Student: The target is the bacterial galactose/methyl galactoside import ATP-binding protein MglA: MAEGKKPILQACGIKKSYGHIEALRGVNLDVYSGEILAIVGDNGAGKSTLIKILAGAIAPDSGKIIVEGQAYDKLSPRQALDLGISTVYQDLSLVNCRDIAANVFLGREPVKCRLFINKKKMVEESIALFQQLNINIPSIHALAGQLSGGQRQGVAVARAIKFGGKLLIFDEPTAAMGVQETAAALSLISSLGRQGYAVIIISHNLHQVFSLTQRICVIRQGRVVDTVFTADVTPNQVVSLITGAAQVTA

The starting minibinder is: SRLEKLLFQDFQWLGMVADLVRDGLFRDARNVARDLRELLAETKREADRVEREEPEEAELVEFVRMNIRFIERVLAGLEEMIRRALQ

Where do they meet?

Tutor: The binder's first helix lies across target Pro77, Leu81, Tyr89 and Phe163, flanked by charged Lys52, Arg78, Asp82 and Lys162. Its second helix reaches target Tyr18 and Ile58, and its third lies near target Ile100 and Leu115. All structures and binding effects here are computed, not measured.

Student: Quick sanity check on F11M/G15N: gain, loss, or wash?

Tutor: A predicted gain. In the first helix, Met11 meets target Ser93, whereas Phe11 lay against target Phe116. Gly15 only grazed target Tyr89, and Asn15 packs against it, plausibly filling space that glycine leaves empty. Neither replacement is isolated, and both enter the running best.

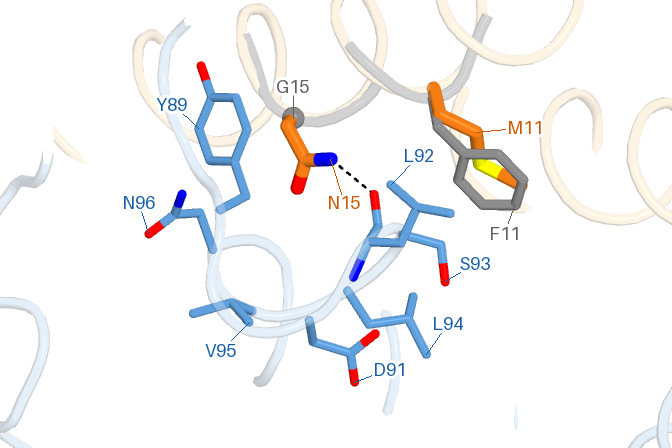
F11M and G15N near target Tyr89, Leu92 and Ser93, with old side chains gray, new ones orange and target residues blue. Here and below, any dashes link polar atoms that lie close in one sampled model; some don't hold up in repeat predictions, and the text doesn't count them.

Student: How should R22Y/M81P rank against the running best?

Tutor: Below it, by prediction. Tyr22 only brushes target Ile100, where Arg22 had no lasting contact. Pro81 gives up methionine's packing on that isoleucine, and proline may also distort the third helix.

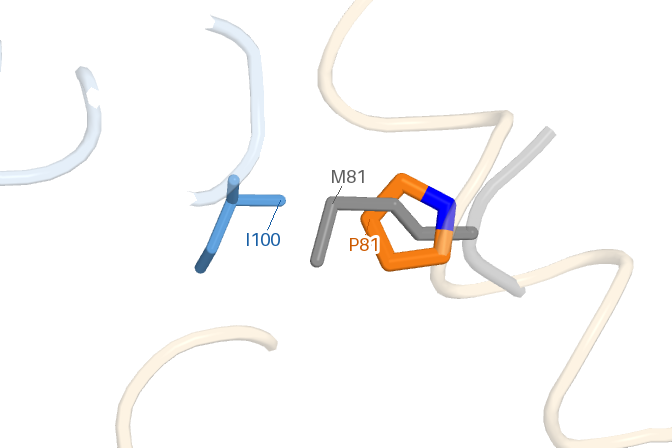
M81P beside target Ile100.

Student: Tell me plainly whether F8W/F70M helps or harms binding.

Tutor: Neither, in the model, so the running best stands. Trp8 keeps phenylalanine's contacts with target Arg159, Ala160 and Phe163 and adds Leu81. Met70 trades target Ser93 and Leu94 for Cys113, while binder Gln12 loses its hydrogen bond to target Ser86. These changes may offset one another.

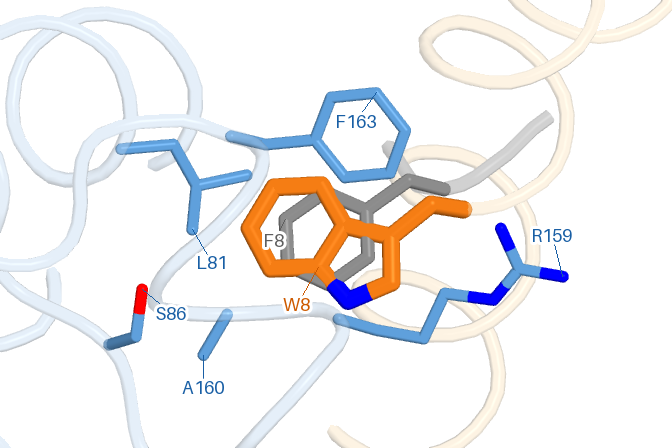
F8W among target Leu81, Arg159, Ala160 and Phe163.

Student: Is R22Q/D28G harmful or helpful to the complex?

Tutor: Harmful, as predicted. Position 22 makes no stable contact either way. Gly28 loses aspartate's hydrogen bond to target Tyr18 and its packing on Ile58, and may loosen the second helix. Binder Lys5 also loses its salt bridge to target Asp82.

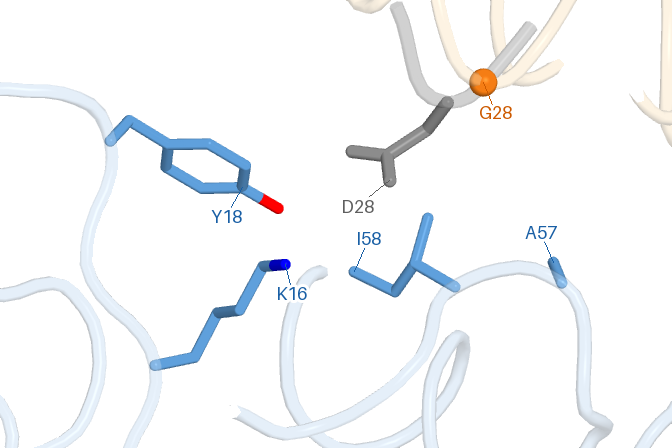
D28G near target Tyr18 and Ile58.

Student: Is F70M/M81E a gain, a loss, or a wash?

Tutor: A computed wash, and not kept. Phe70 lay on target Ser93 and Leu94, and Met81 on target Ile100. Neither new side chain holds a contact, and the binder shifts, suggesting that these third-helix contacts are dispensable.

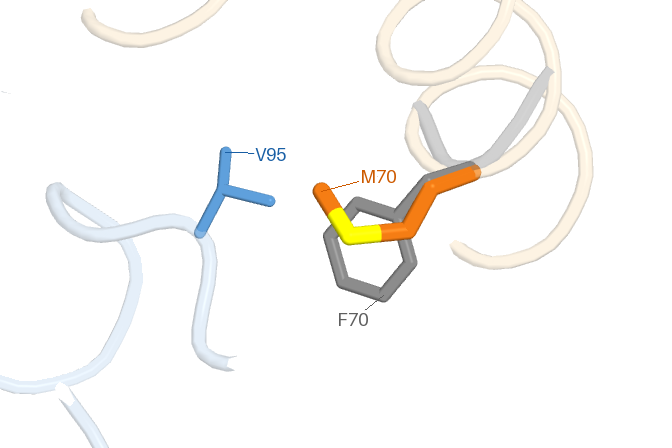
F70M near target Val95, with the old binder laid onto the new pose.

Student: Where does E4V/D19E rank?

Tutor: Far below the running best in predicted binding. Val4 keeps touching target Phe163 and adds Met122, but cannot form glutamate's salt bridges with target Lys121 and Lys162. Glu19 packs on target Tyr89, which Asp19 only skimmed. The bridge from binder Lys5 to target Asp82 goes too. Lost charge pairing may contribute, but the replacements cannot be separated.

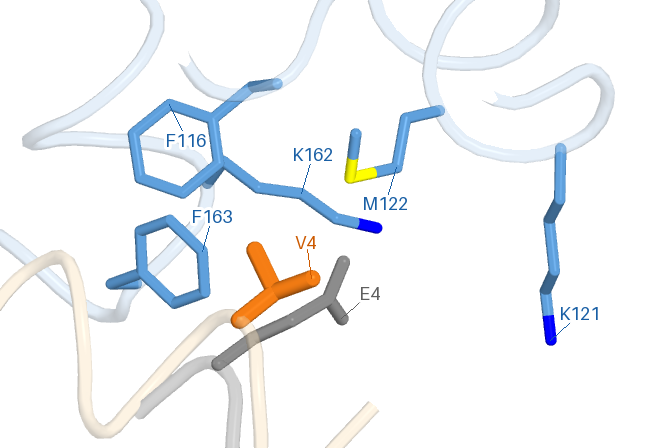
E4V near target Lys121, Met122, Lys162 and Phe163.

Student: Does E59L/F70Y help or harm?

Tutor: The prediction is that it harms. Position 59 stays clear of the target. Tyr70 loses phenylalanine's packing on target Ser93 and Leu94, and binder Val74 leaves target Cys97. Since losing that packing was tolerated with Met70, the contacts don't fully explain this.

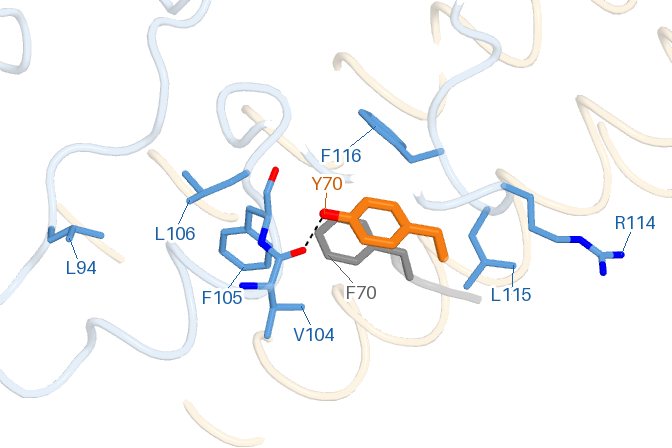
F70Y near target Leu94, Phe105 and Leu115.

Student: And is E59W/L78F harmful or helpful?

Tutor: Harmful, in the model. Trp59 just reaches target Lys119, where glutamate had no contact, and Phe78 loses leucine's packing on target Ile100. The binder shifts and its Glu4 parts from target Lys121, so the bulkier rings may fit poorly.

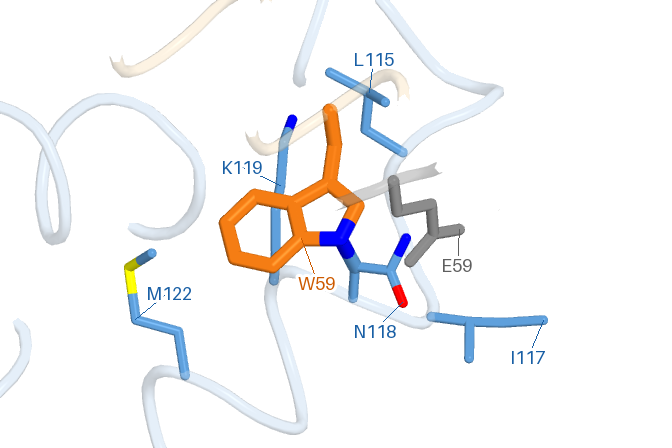
E59W near target Lys119 and Met122.

Student: Quick check on D19N/R73K: gain, loss, or wash?

Tutor: A predicted wash, leaving the running best unchanged. Asn19 rests on target Tyr89, whereas Asp19 only grazed it and Lys52. Position 73 has no lasting contact either way. A negative charge at 19 seems optional here.

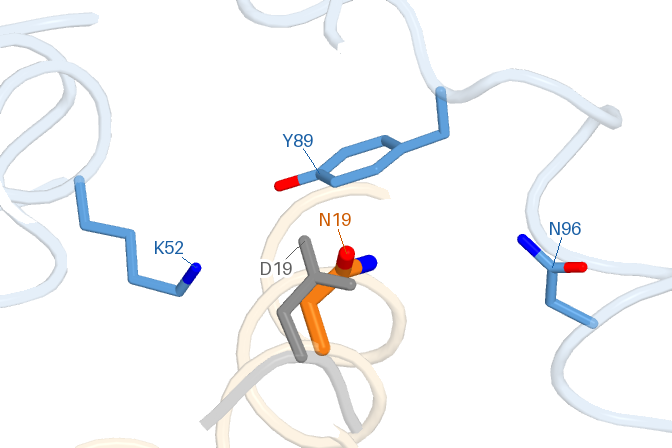
D19N near target Lys52 and Tyr89.

Student: How should F8W/W13L be ranked?

Tutor: Far above the running best by prediction, so both replacements carry forward. In the first helix, Trp8 adds target Leu81 and Ser86 to phenylalanine's contacts. Leu13 keeps target Pro77 but releases Arg78, and binder Gln9 now hydrogen-bonds to target Arg78 and Asp82. Perhaps removing the bulky Trp13 lets those polar groups meet. F8W brought no gain alongside F70M, which points toward Leu13 or the combination. One drawback is that binder Arg2 nears the similarly charged target Arg78.

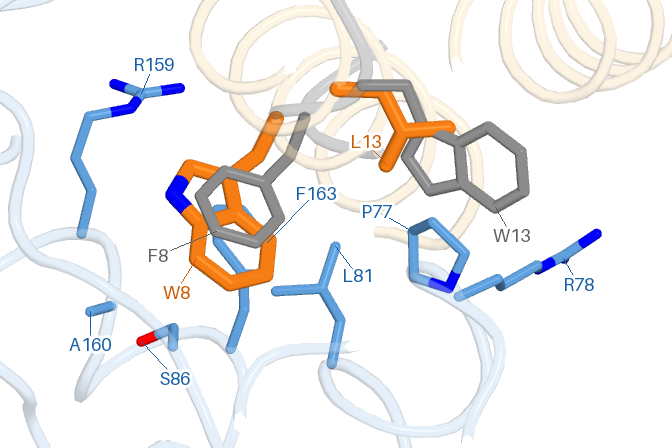
F8W and W13L beside target Pro77, Arg78, Leu81 and Phe163.

Student: Plainly, does W8F/F70Y help or harm?

Tutor: Neither, by prediction, so Trp8 and Phe70 stay. Phe8 gives up target Leu81 and Ser86 but holds Arg159, Ala160 and Phe163. Tyr70 leaves target Cys113 and Leu115 as the binder shifts. Either ring seems to serve at 8, again suggesting that Leu13 matters.

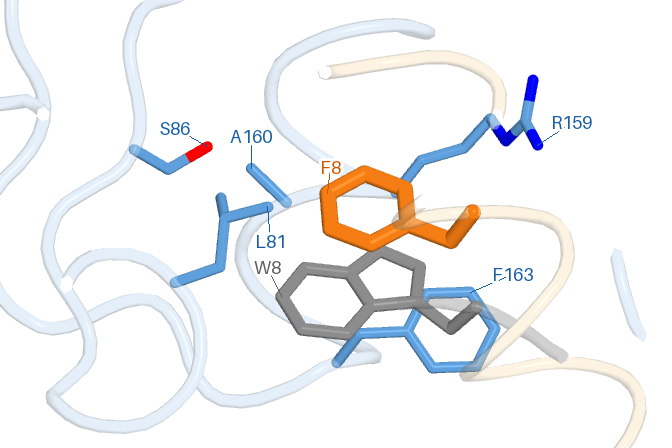
W8F among target Leu81, Ser86, Arg159 and Phe163.

Student: Is R73E/V74Q harmful or helpful?

Tutor: Roughly neutral in the model, and not kept. Position 73 stays out of contact, and Gln74 loses only valine's faint touch on target Ile100. The binder shifts, but these positions apparently contribute little.

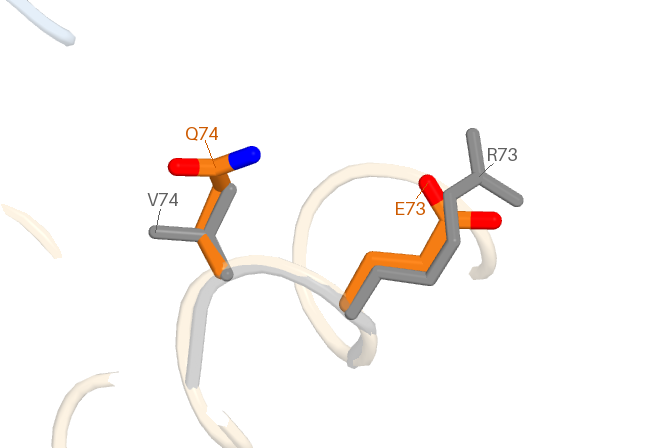
R73E and V74Q, with the old binder laid onto the new pose and no target residue close enough to draw.

Student: E4F/L78I: gain, loss, or wash?

Tutor: A computed wash, also not kept. Phe4 exchanges glutamate's salt bridge with target Lys162 for packing on Met122, retaining Phe163. Ile78 reaches target Ile100, which Leu78 no longer held. The binder shifts and its Lys5 loses target Asp82. New packing may compensate, so those bridges alone probably don't explain the fall with E4V/D19E.

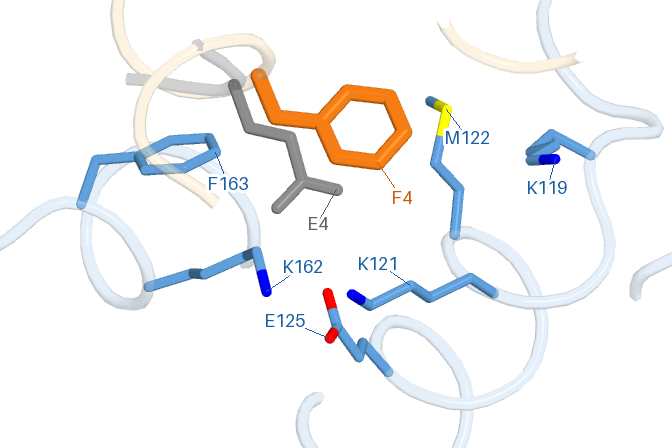
E4F near target Met122, Lys162 and Phe163.

Student: Where does L20N/V74D stand against the running best?

Tutor: Level in predicted binding, so it is set aside. Leu20 packed against target Lys52 and Ile58; in a shifted pose, Asn20 hydrogen-bonds to Lys52 and the target's Ala57 backbone. Asp74 loses a slight touch on target Ile100. Polar bonds seem able to substitute for packing at 20.

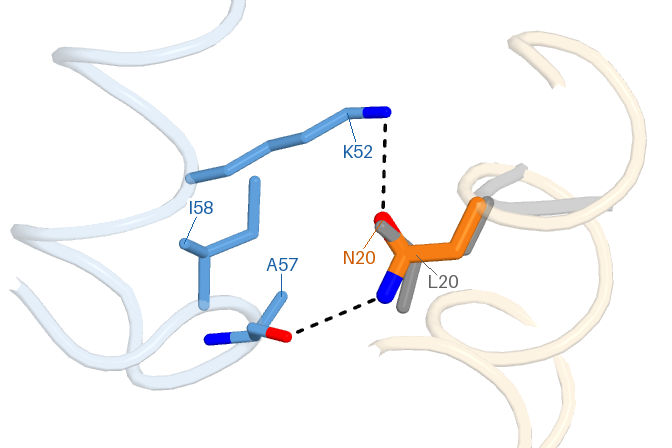
L20N beside target Lys52, Ala57 and Ile58.

Student: Tell me whether D35I/F63Q helps or harms.

Tutor: Neither is expected, and the running best stays. In the second helix, Ile35 packs on target Pro77, which aspartate only brushed. Gln63 drops phenylalanine's marginal contact with target Asn118. Isoleucine suits proline's nonpolar ring, but no net benefit appears.

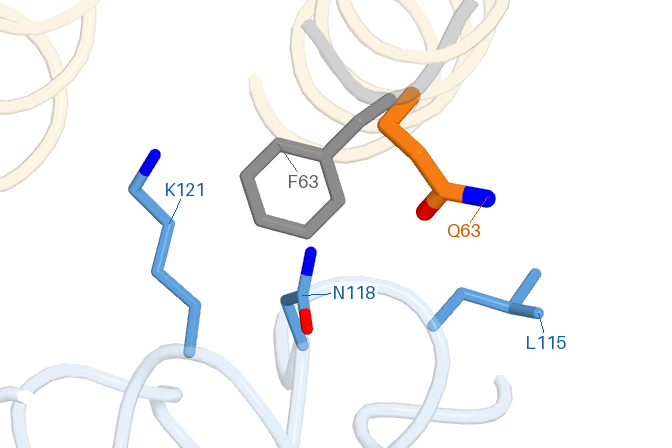
F63Q near target Leu115 and Asn118.

Student: Is D28E/N67V harmful or helpful to the complex?

Tutor: Predicted to be about neutral, so it is not carried forward. The longer Glu28 loses target Tyr18, hydrogen bond included, but keeps Ile58 as the binder shifts. Val67 loses asparagine's light touch on target Leu115. That hydrogen bond thus looks dispensable; lost packing or helix stability may better explain the variant with Gly28.

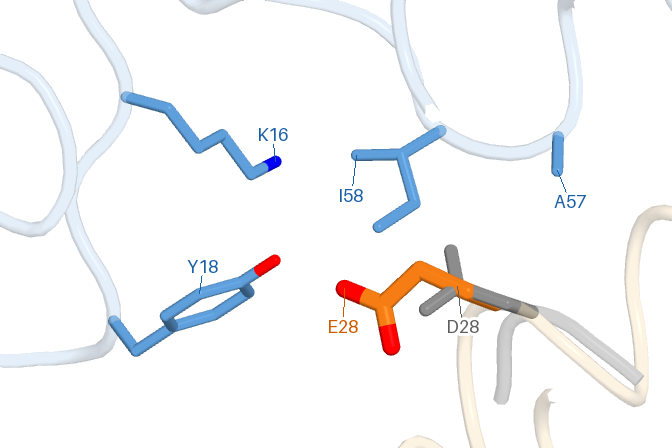
D28E near target Tyr18 and Ile58.

Student: Sanity check on V32T/R73K: gain, loss, or wash?

Tutor: A predicted wash, and not kept. The more polar Thr32 weakens valine's contact with target Ala57 and Pro77, while Lys73 reaches target Phe105, which arginine did not. The two may balance.

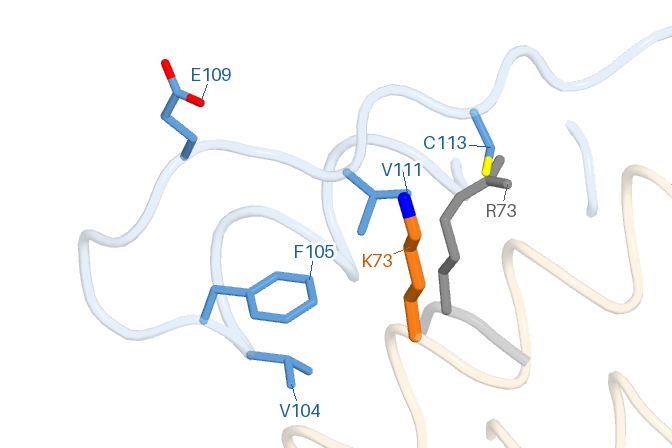
R73K near target Val104 and Phe105.

Student: Which design is best overall?

Tutor: The one carrying F8W/F11M/W13L/G15N, predicted to bind far better than the start, with a confidently modelled interface: SRLEKLLWQDMQLLNMVADLVRDGLFRDARNVARDLRELLAETKREADRVEREEPEEAELVEFVRMNIRFIERVLAGLEEMIRRALQ

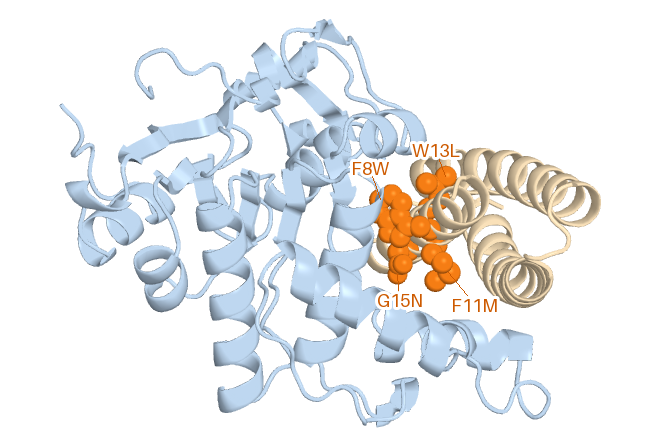
The final complex, target pale blue and binder pale orange, with side chains that differ from the start as orange spheres.

Student: So what does this target want from a binder?

Tutor: The predictions favor an interface carried by the first helix. That means an aromatic ring at 8 against target Arg159, Ala160 and Phe163, and leucine rather than tryptophan at 13 by target Pro77, with binder Gln9 bonding to target Arg78 and Asp82. Binder Gln12, Asn15 and Met16 gather around target Tyr89, with Asn15 favored together with Met11. Around them, the best design pairs binder Glu4, Lys5 and Glu42 with target Lys162, Asp82 and Arg78, and binder Asp19 and Asp23 with target Lys52, though not every bridge seems essential. Position 20 accepts packing or hydrogen bonding, and much of the third helix tolerates change.

The predictions disfavor E4V with D19E most strongly, as well as the variants with helix-weakening Gly28 or Pro81, or a hydrophobic residue at 59. Each of those came with a second replacement, so the individual blame remains uncertain.